Biochemist: The target is a ribosomal subunit interface protein from a Patescibacteria bacterium: MNIYFQTKSVEINQREKNFMAHRLYLFNTFFSWDTNAYIDIERTRPSHHGDDLYYVSIKIDDPQNQYFTEEYQENIRKAFDQAYRDMFRVVRSHRNKSRNLARRAGAKIKKLLKKRR

The starting antibody Fv, numbered sequentially along each chain, is: VH: DVQLQESGPSLVKPSQTLSLTCSVTGDSITSGFWSWIRKFPGNRLEYMGYVNEFGDTVYNPSLKSRISITRDTSKNQYYLDLNSVTTEDTATYYCANEFFDYWGQGTLVTVSA VL: DIVLTQSPATLSVTPGNSVSLSCRASQSVKQFLHWYQQKSHESPRLLIKYADELESGIPSRFRGRGRGTRFRLSINSVETEDFGMYFCQQSKNPLSTFGGGTKLEIK

Co-folded model of the target and the binder:
């Protein structure tokens, strides 16, 4: 698995990248060497003097399937942890049920994408 | 603080199943990954496998289908079963958390007739 | 499997001197190499994570460096409490592997 980071309005240090990459390497038992993973991180601001929210998305792109999860939380670590847990659940669900479980995961991913504004 | 503690028999006969318990306090085993590691005489460490927060497991292929890792989330415990043991399974067994920053004290299991 | 080879197997040192321990991987593990200390009758203790990141509570005389296939753990001015076993561990694969260890002993 090859892991790529993109950031918008936020900087992440090597310690944070190492942690996130380490978590994603736990997926190496499910995916081939040719799999790419993309982690997008953005600092956002509510319009009315609220605390900053942090957006994290995880996209896993293998030759057969594409998986996508995203979260908004009060800090990057919480957003990543939740997006990671959602990703594991989606991948597990796809493996454990009929080969058509990708349709349910896709519908969940679409629903999460609609939270972006 | 997270604390882990191994428990189980210190002596097991060949061909039997080695069964160990890891009791966890200070964190929930429904979060993260929980591992079993063993140290052989001569100081060689072997990673045996883990159970994740959803109950899925990953095992060292060298243990083939002899290994089973399970959990009881109501007791905050996870378990190791190693089937068909031989004297070569004599080792100190450790449980550890996802990033190996917390380890149990270890328990020596001797496999002897 | 990713094989980790540690050298030397044993290192004798007088307290106050500095030492360096080697770990070599059979293939690249990038920065996903960690160092542990284990004293007699104790559990392993994490010292360095991700090749060079000092774990909280570990004295600054411990330093890690390396990337890819070649890694070193340095102990500047060895203290009496530093004697014991040192292991490297890779986490690039989910089924981690450990090196054979280096015994640090008093000269």
């Amino acid at each position: 698995m090859n892991i790529y980071f993109q950031t918008k309005s936020v900087e992440i240090n090597q310690r944070e990248k190492n942690f996130m990459a380490h978590r994603l390497y736990l997926f190496n038992t499910f995916f081939s060497w040719d799999t790419n993973a993309y982690i997008d991180i953005e600092r956002t601001r509510p319009s009315h003097h609220g605390d900053d929210l942090y957006y994290v998305s995880i996209k896993i792109d293998d030759p057969q399937n594409q998986y996508f999860t995203e979260e908004y939380q009060e800090n990057i670590r919480k957003a990543f942890d939740q997006a990671y847990r959602d990703m594991f659940r989606v991948v597990r669900s796809h493996r454990n049920k009929s080969r058509n479980l990708a349709r349910r995961a896709g519908a969940k991913i679409k629903k999460l994408l609609k939270k972006r504004r | 603080d997270v604390q882990l503690q191994e428990s189980g028999p210190s002596l097991v006969k060949p061909s039997q199943t080695l069964s160990l318990t890891c009791s966890v306090t200070g964190d929930s085993i429904t979060s993260g990954f929980w591992s079993w590691i063993r140290k052989f005489p001569g100081n060689r460490l072997e990673y045996m496998g883990y159970v994740n927060e959803f109950g899925d497991t990953v095992y060292n292929p060298s243990l083939k289908s002899r290994i089973s890792i399970t959990r009881d989330t109501s007791k905050n415990q996870y378990y190791l079963d190693l089937n068909s043991v031989t004297t070569e399974d004599t080792a100190t067994y450790y449980c550890a958390n996802e990033f190996f920053d917390y380890w149990g004290q270890g328990t020596l299991v001797t496999v002897s007739a | 499997d990713i094989v980790l080879t540690q050298s030397p197997a044993t290192l004798s040192v007088t307290p106050g001197n500095s030492v360096s321990l080697s770990c070599r991987a059979s293939q690249s593990v990038k920065q996903f190499l960690h160092w542990y200390q284990q004293k007699s009758h104790e559990s392993p203790r994490l010292l360095i994570k991700y090749a060079d990141e000092l774990e909280s509570g570990i004295p600054s005389r411990f330093r890690g460096r390396g990337r890819g296939t070649r890694f070193r753990l340095s102990i500047n001015s060895v203290e009496t409490e530093d004697f014991g076993m040192y292991f490297c561990q890779q986490s690039k694969n989910p089924l981690s592997t450990f090196g054979g260890g280096t015994k640090l002993e008093i000269k």

Structural biologist: All structures and binding changes here are computed predictions, not measurements.

Biochemist: Is the first candidate, VH Tyr50Trp and Phe99Leu with VL Glu53Trp, expected to keep, gain or lose binding?

Structural biologist: Likely to lose it, and its pose is uncertain. It gives up the VH Phe99 ring against target Phe19, His22 and Arg23, and VL Glu53's salt bridge to target Arg15. Any of the changes could be responsible.

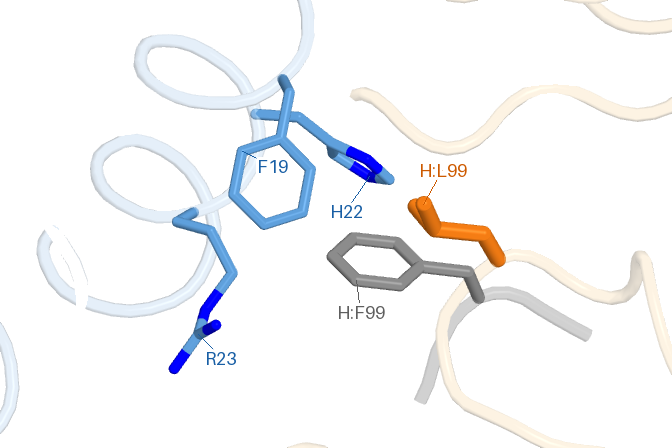
VH Phe99Leu beside target Phe19, His22 and Arg23, with the old side chain gray, the new orange and the target blue. The close-ups each come from a single predicted structure, whose polar contacts are dashed; the description keeps to bonds found in a majority of the models.

Biochemist: Does VH Asn52Tyr with VL Phe32Arg and Tyr50Gly leave binding unchanged?

Structural biologist: No, predicted binding falls sharply, with no reliable pose. In the current lead, both VL rings rest against target Asn18 and His22, and arginine and glycine probably cannot replace that packing.

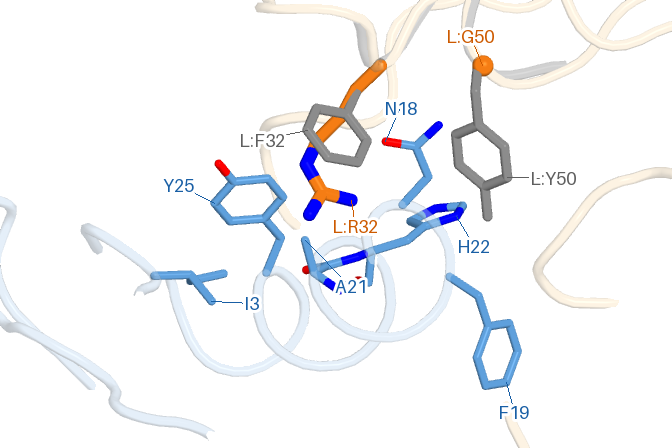
VL Phe32Arg and Tyr50Gly, overlaid on the earlier pose, near target Asn18, Ala21, His22 and Tyr25.

Biochemist: Up, down or flat after VH Phe99Tyr alone?

Structural biologist: Down, in the prediction. No dependable pose emerges, but I infer that the site beside target Phe19 and His22 has little room or no partner for the added hydroxyl.

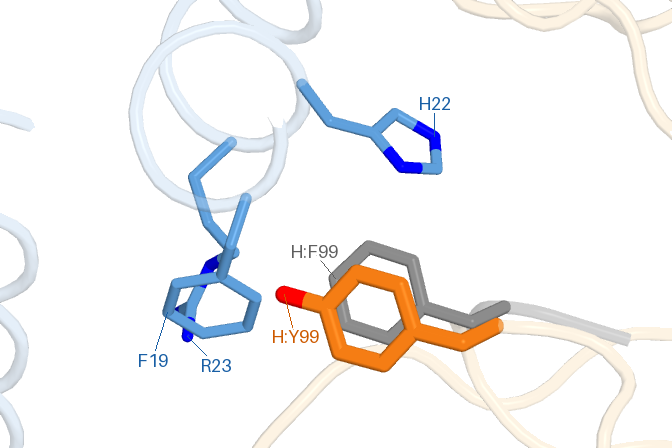
VH Phe99Tyr beside target Phe19, His22 and Arg23.

Biochemist: Would VH Asp56Trp with VL Gln31Met and Phe32Tyr tighten or loosen the grip?

Structural biologist: Loosen it greatly, as modelled, leaving the pose unresolved. Tryptophan cannot keep VH Asp56's salt bridge to target Arg92, and methionine is a poor substitute for VL Gln31's hydrogen bond to target Asn18.

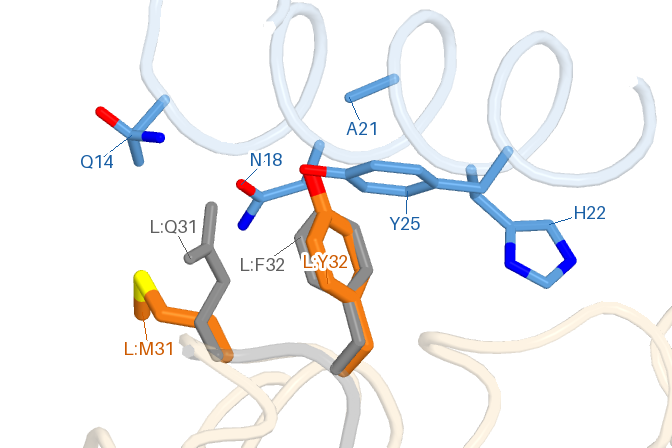
VL Phe32Tyr and Gln31Met near target Asn18, Ala21, His22 and Tyr25.

Biochemist: What is expected of VH Tyr50Gln, Asn52Leu and Phe99Asp together?

Structural biologist: A large loss of predicted binding, without a trustworthy pose. Putting a carboxylate where VH Phe99 meets target Phe19 may be costly, even with Arg23 nearby, though that change is not isolated.

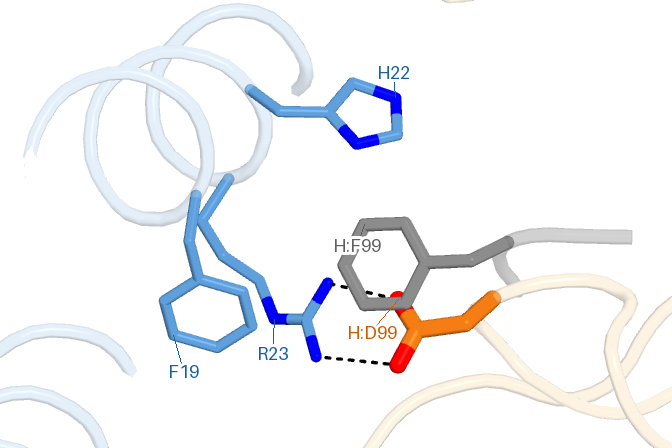
VH Phe99Asp beside target Phe19, His22 and Arg23.

Biochemist: Is binding unchanged by VH Gly32Arg and Asn52Tyr with VL Pro94Thr?

Structural biologist: No, predicted binding rises, and this becomes the current lead. VL Thr94 keeps proline's packing on target Leu26 and Thr29 while adding hydrogen bonds to the backbone of Tyr25 and Thr29. VH Tyr52 lies against target Phe88, as asparagine did. VH Arg32 sits near target Arg77, a like-charge pairing with no obvious benefit.

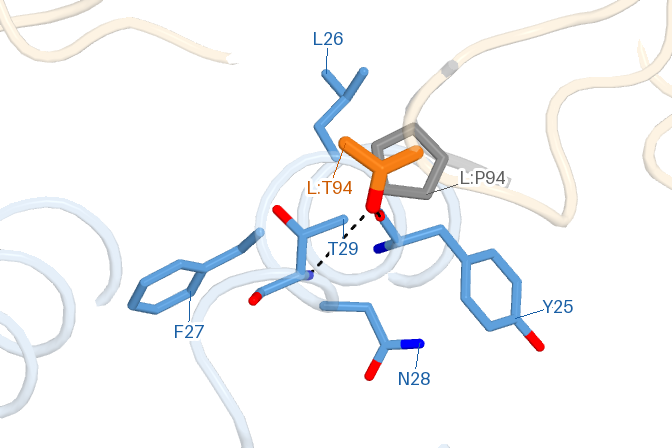
VL Pro94Thr beside target Tyr25 through Thr29.

Biochemist: Up, down or flat with VH Phe33Tyr?

Structural biologist: Up, by prediction, so it joins the current lead. The ring still packs against target Leu26 and Tyr84, and the new hydroxyl hydrogen-bonds to Tyr84. Having that partner probably makes the hydroxyl worthwhile.

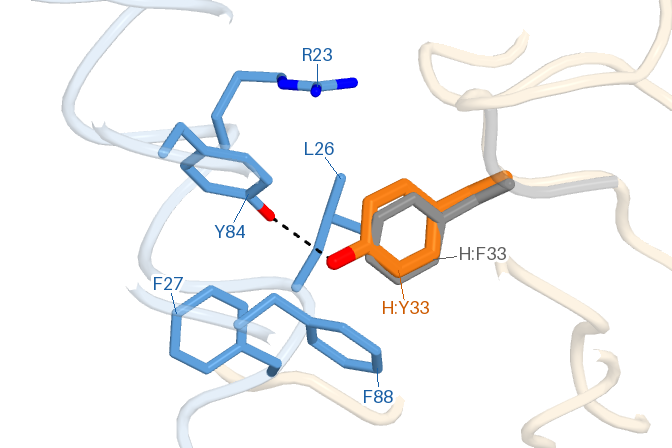
VH Phe33Tyr near target Leu26, Tyr84 and Phe88.

Biochemist: Would VH Ser31Ala and Phe54Leu with VL Ser91Asp tighten or loosen the grip?

Structural biologist: Loosen it considerably in the model, which cannot settle on a pose. VH Ser31 only grazes the target, so likelier causes are losing the VH Phe54 ring against target Phe88, Arg89 and Arg92, or disturbing VL Ser91's hydrogen bond to target His22.

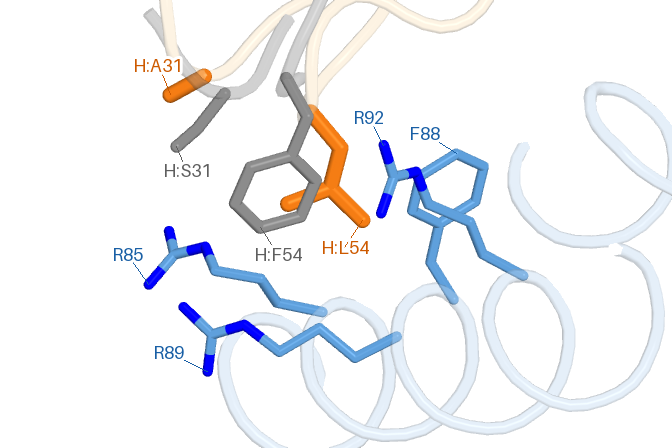
VH Phe54Leu and Ser31Ala, overlaid on the earlier pose, near target Arg85, Phe88, Arg89 and Arg92.

Biochemist: Should VH Asp56Thr and Phe100Leu with VL Lys92Val keep, gain or lose binding?

Structural biologist: A gain is predicted, and all three enter the current lead. VH Thr56 trades the salt bridge with target Arg92 for a hydrogen bond and reaches Phe30 as well as Phe88, which may suit its methyl group. VL Val92 stays against target Tyr25, with a backbone hydrogen bond to Asn28. VH Leu100 makes no consistent target contact. The credit cannot be divided.

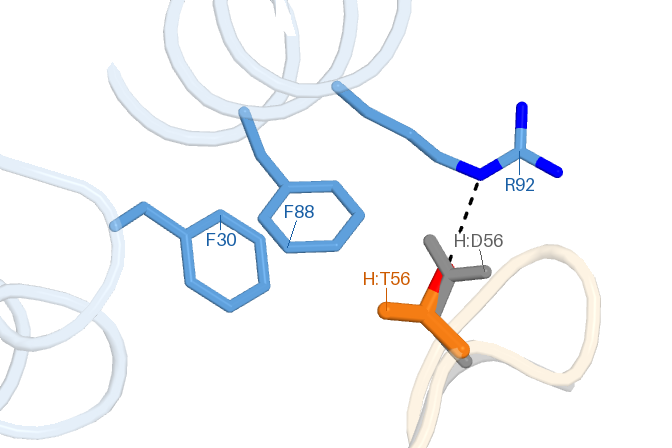
VH Asp56Thr beside target Phe30, Phe88 and Arg92.

Biochemist: Does reverting with VL Thr94Pro leave binding unchanged?

Structural biologist: No, predicted binding goes down. Proline still touches target Leu26 and Thr29, but it has neither a hydroxyl nor a backbone NH. Threonine's hydrogen bonds to target Tyr25, Leu26, Asn28 and Thr29 disappear, suggesting that packing alone falls short here.

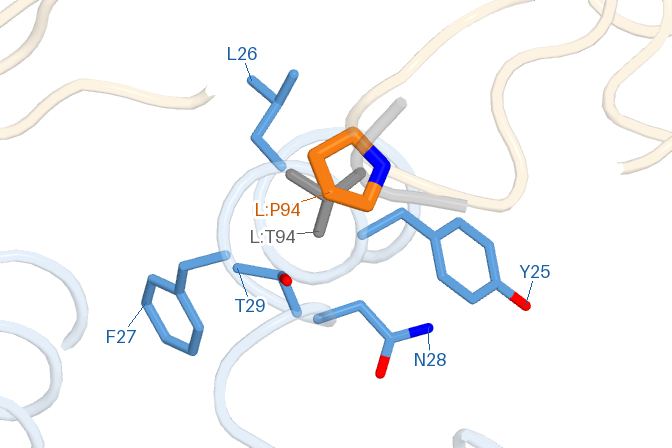
VL Thr94Pro beside target Tyr25 through Thr29.

Biochemist: Up, down or flat for VH Tyr33Phe and Thr56Asp with VL Lys30Leu?

Structural biologist: Down, as computed. VH Asp56 forms salt bridges with target Arg92 and Arg95 but leaves Phe30. VH Phe33 cannot hydrogen-bond to target Tyr84, and VL Leu30 loses lysine's bonds to target Tyr25 and the Met1 backbone. The salt bridges apparently do not compensate.

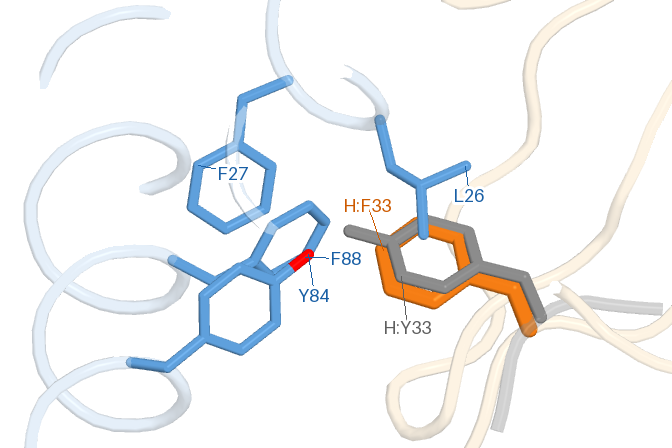
VH Tyr33Phe near target Leu26, Phe27, Tyr84 and Phe88.

Biochemist: Would VL Tyr50Asn tighten or loosen the grip?

Structural biologist: Loosen it, according to the prediction. Asparagine still touches target Asn18 but loses both the packing and the hydrogen bond with His22, probably because it is too short.

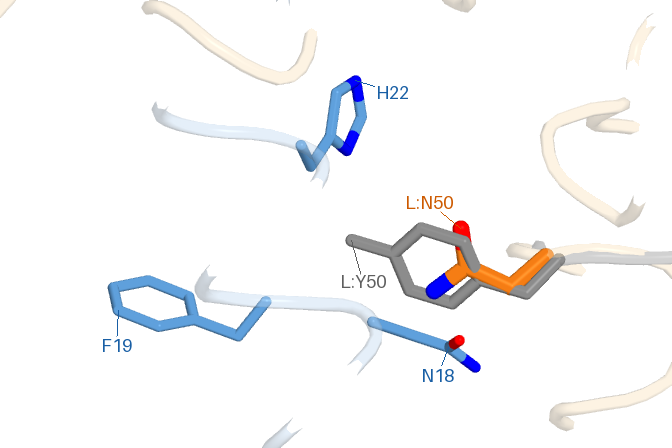
VL Tyr50Asn beside target Asn18, Phe19 and His22.

Biochemist: Is VH Tyr52His expected to keep, gain or lose binding?

Structural biologist: Likely to lose a great deal. Histidine still packs against target Phe88, while nearby VH Thr56 loses touch with target Phe30. These contacts do not explain so large a drop.

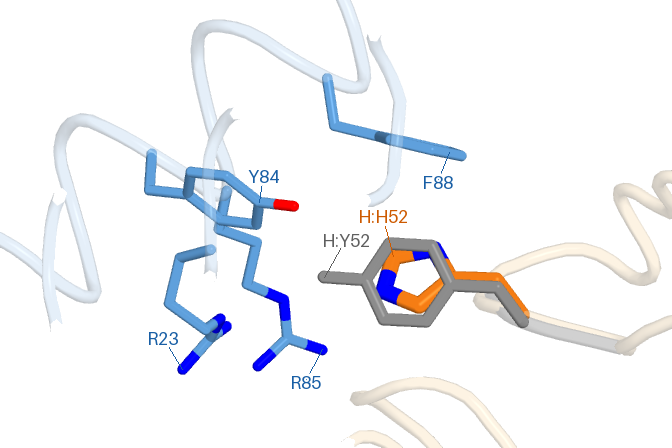
VH Tyr52His near target Tyr84, Arg85 and Phe88.

Biochemist: Do VH Glu53Arg and Phe99Leu with VL Tyr50Phe leave binding unchanged?

Structural biologist: No, predicted binding drops steeply and the pose is unclear. Arginine puts a like charge where VH Glu53 pairs with target Arg85. The VH Phe99 ring also goes, as does the VL Tyr50 hydroxyl, the likely link to target His22.

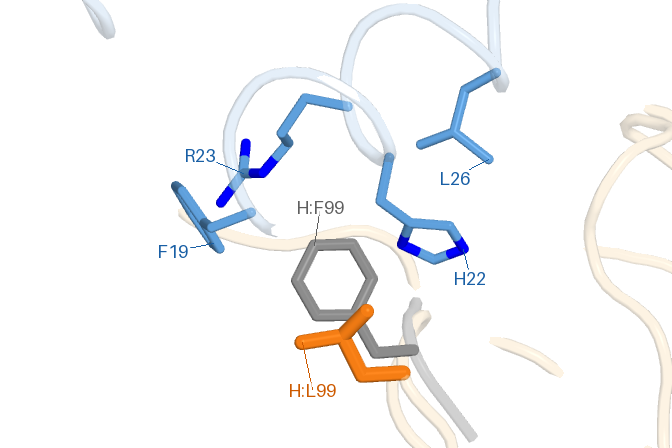
VH Phe99Leu beside target Phe19, His22, Arg23 and Leu26.

Biochemist: Up, down or flat after VH Phe54Ser with VL Tyr50Trp and Val92Ser?

Structural biologist: Far down in the model, with no convincing pose. The serines shed nonpolar surface that meets target Phe88 and Tyr25, and tryptophan may fit poorly beside target His22.

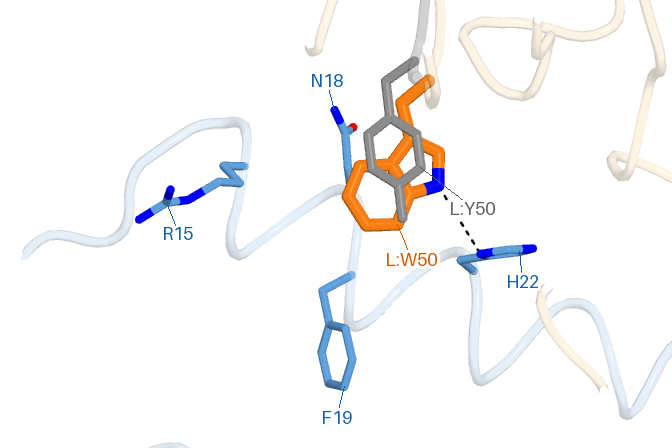
VL Tyr50Trp near target Arg15, Asn18, Phe19 and His22.

Biochemist: Would VH Tyr52Asn tighten or loosen the grip?

Structural biologist: It is predicted to loosen it. Asparagine only brushes target Phe88, and VH Phe54 and Thr56 lose their packing on target Arg92 and Phe30, respectively. Tyrosine may help position this loop, though size alone cannot explain why histidine fares worse than asparagine.

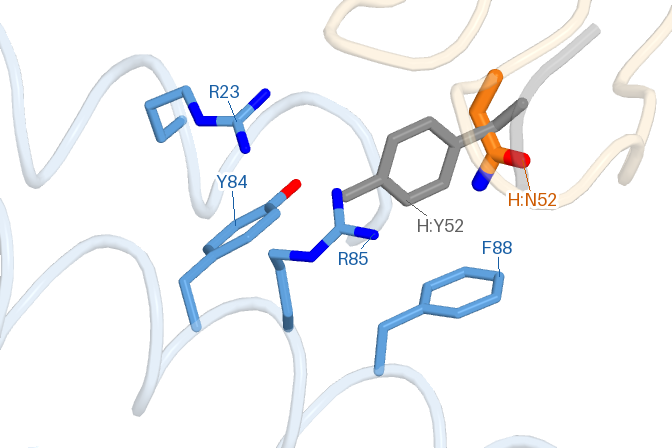
VH Tyr52Asn near target Tyr84, Arg85 and Phe88.

Biochemist: What is expected of VH Glu53Ile with VL Tyr50Ser and Thr94Ser?

Structural biologist: A large predicted loss of binding, with the pose in doubt. The salt bridge to target Arg85 and the ring against target His22 both go. VL Ser94 keeps a hydroxyl but lacks threonine's methyl, and its own effect is unknown.

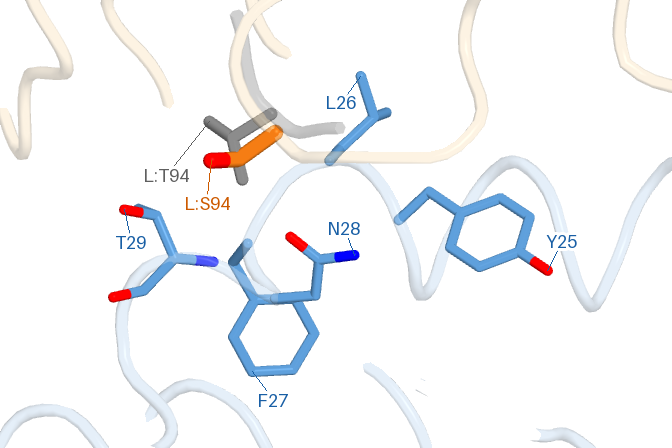
VL Thr94Ser, overlaid on the earlier pose, beside target Tyr25 through Thr29.

Biochemist: Which design comes out best?

Structural biologist: The current lead, with VH Gly32Arg, Phe33Tyr, Asn52Tyr, Asp56Thr and Phe100Leu, plus VL Lys92Val and Pro94Thr. It has a confidently modelled interface and is predicted to bind far better than the start: VH: DVQLQESGPSLVKPSQTLSLTCSVTGDSITSRYWSWIRKFPGNRLEYMGYVYEFGTTVYNPSLKSRISITRDTSKNQYYLDLNSVTTEDTATYYCANEFLDYWGQGTLVTVSA VL: DIVLTQSPATLSVTPGNSVSLSCRASQSVKQFLHWYQQKSHESPRLLIKYADELESGIPSRFRGRGRGTRFRLSINSVETEDFGMYFCQQSVNTLSTFGGGTKLEIK

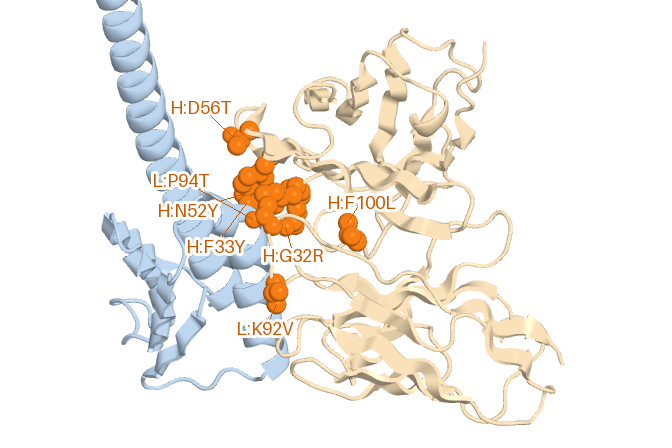
The final complex, with the target pale blue, the binder pale orange and side chains differing from the start as orange spheres.

Biochemist: What does this target want from a binder?

Structural biologist: The predictions favor aromatic rings on its helical surface, with hydrogen bonds where partners are available. Single changes support VH Phe99 against target Phe19 and His22, VH Tyr52 against Phe88, and VH Tyr33 bonding to Tyr84. They also support VL Tyr50 reaching target His22 and VL Thr94 bonding to the backbone from Tyr25 to Thr29.

With less direct evidence, they favor rings at VH Phe54 and VL Phe32, small VH Thr56 beside target Phe30, and acidic VH Glu53, VH Glu98 and VL Glu53 facing target Arg85, Arg23 and Arg15, respectively. They argue against shrinking the contact rings, adding a hydroxyl at VH position 99, or putting proline at VL position 94.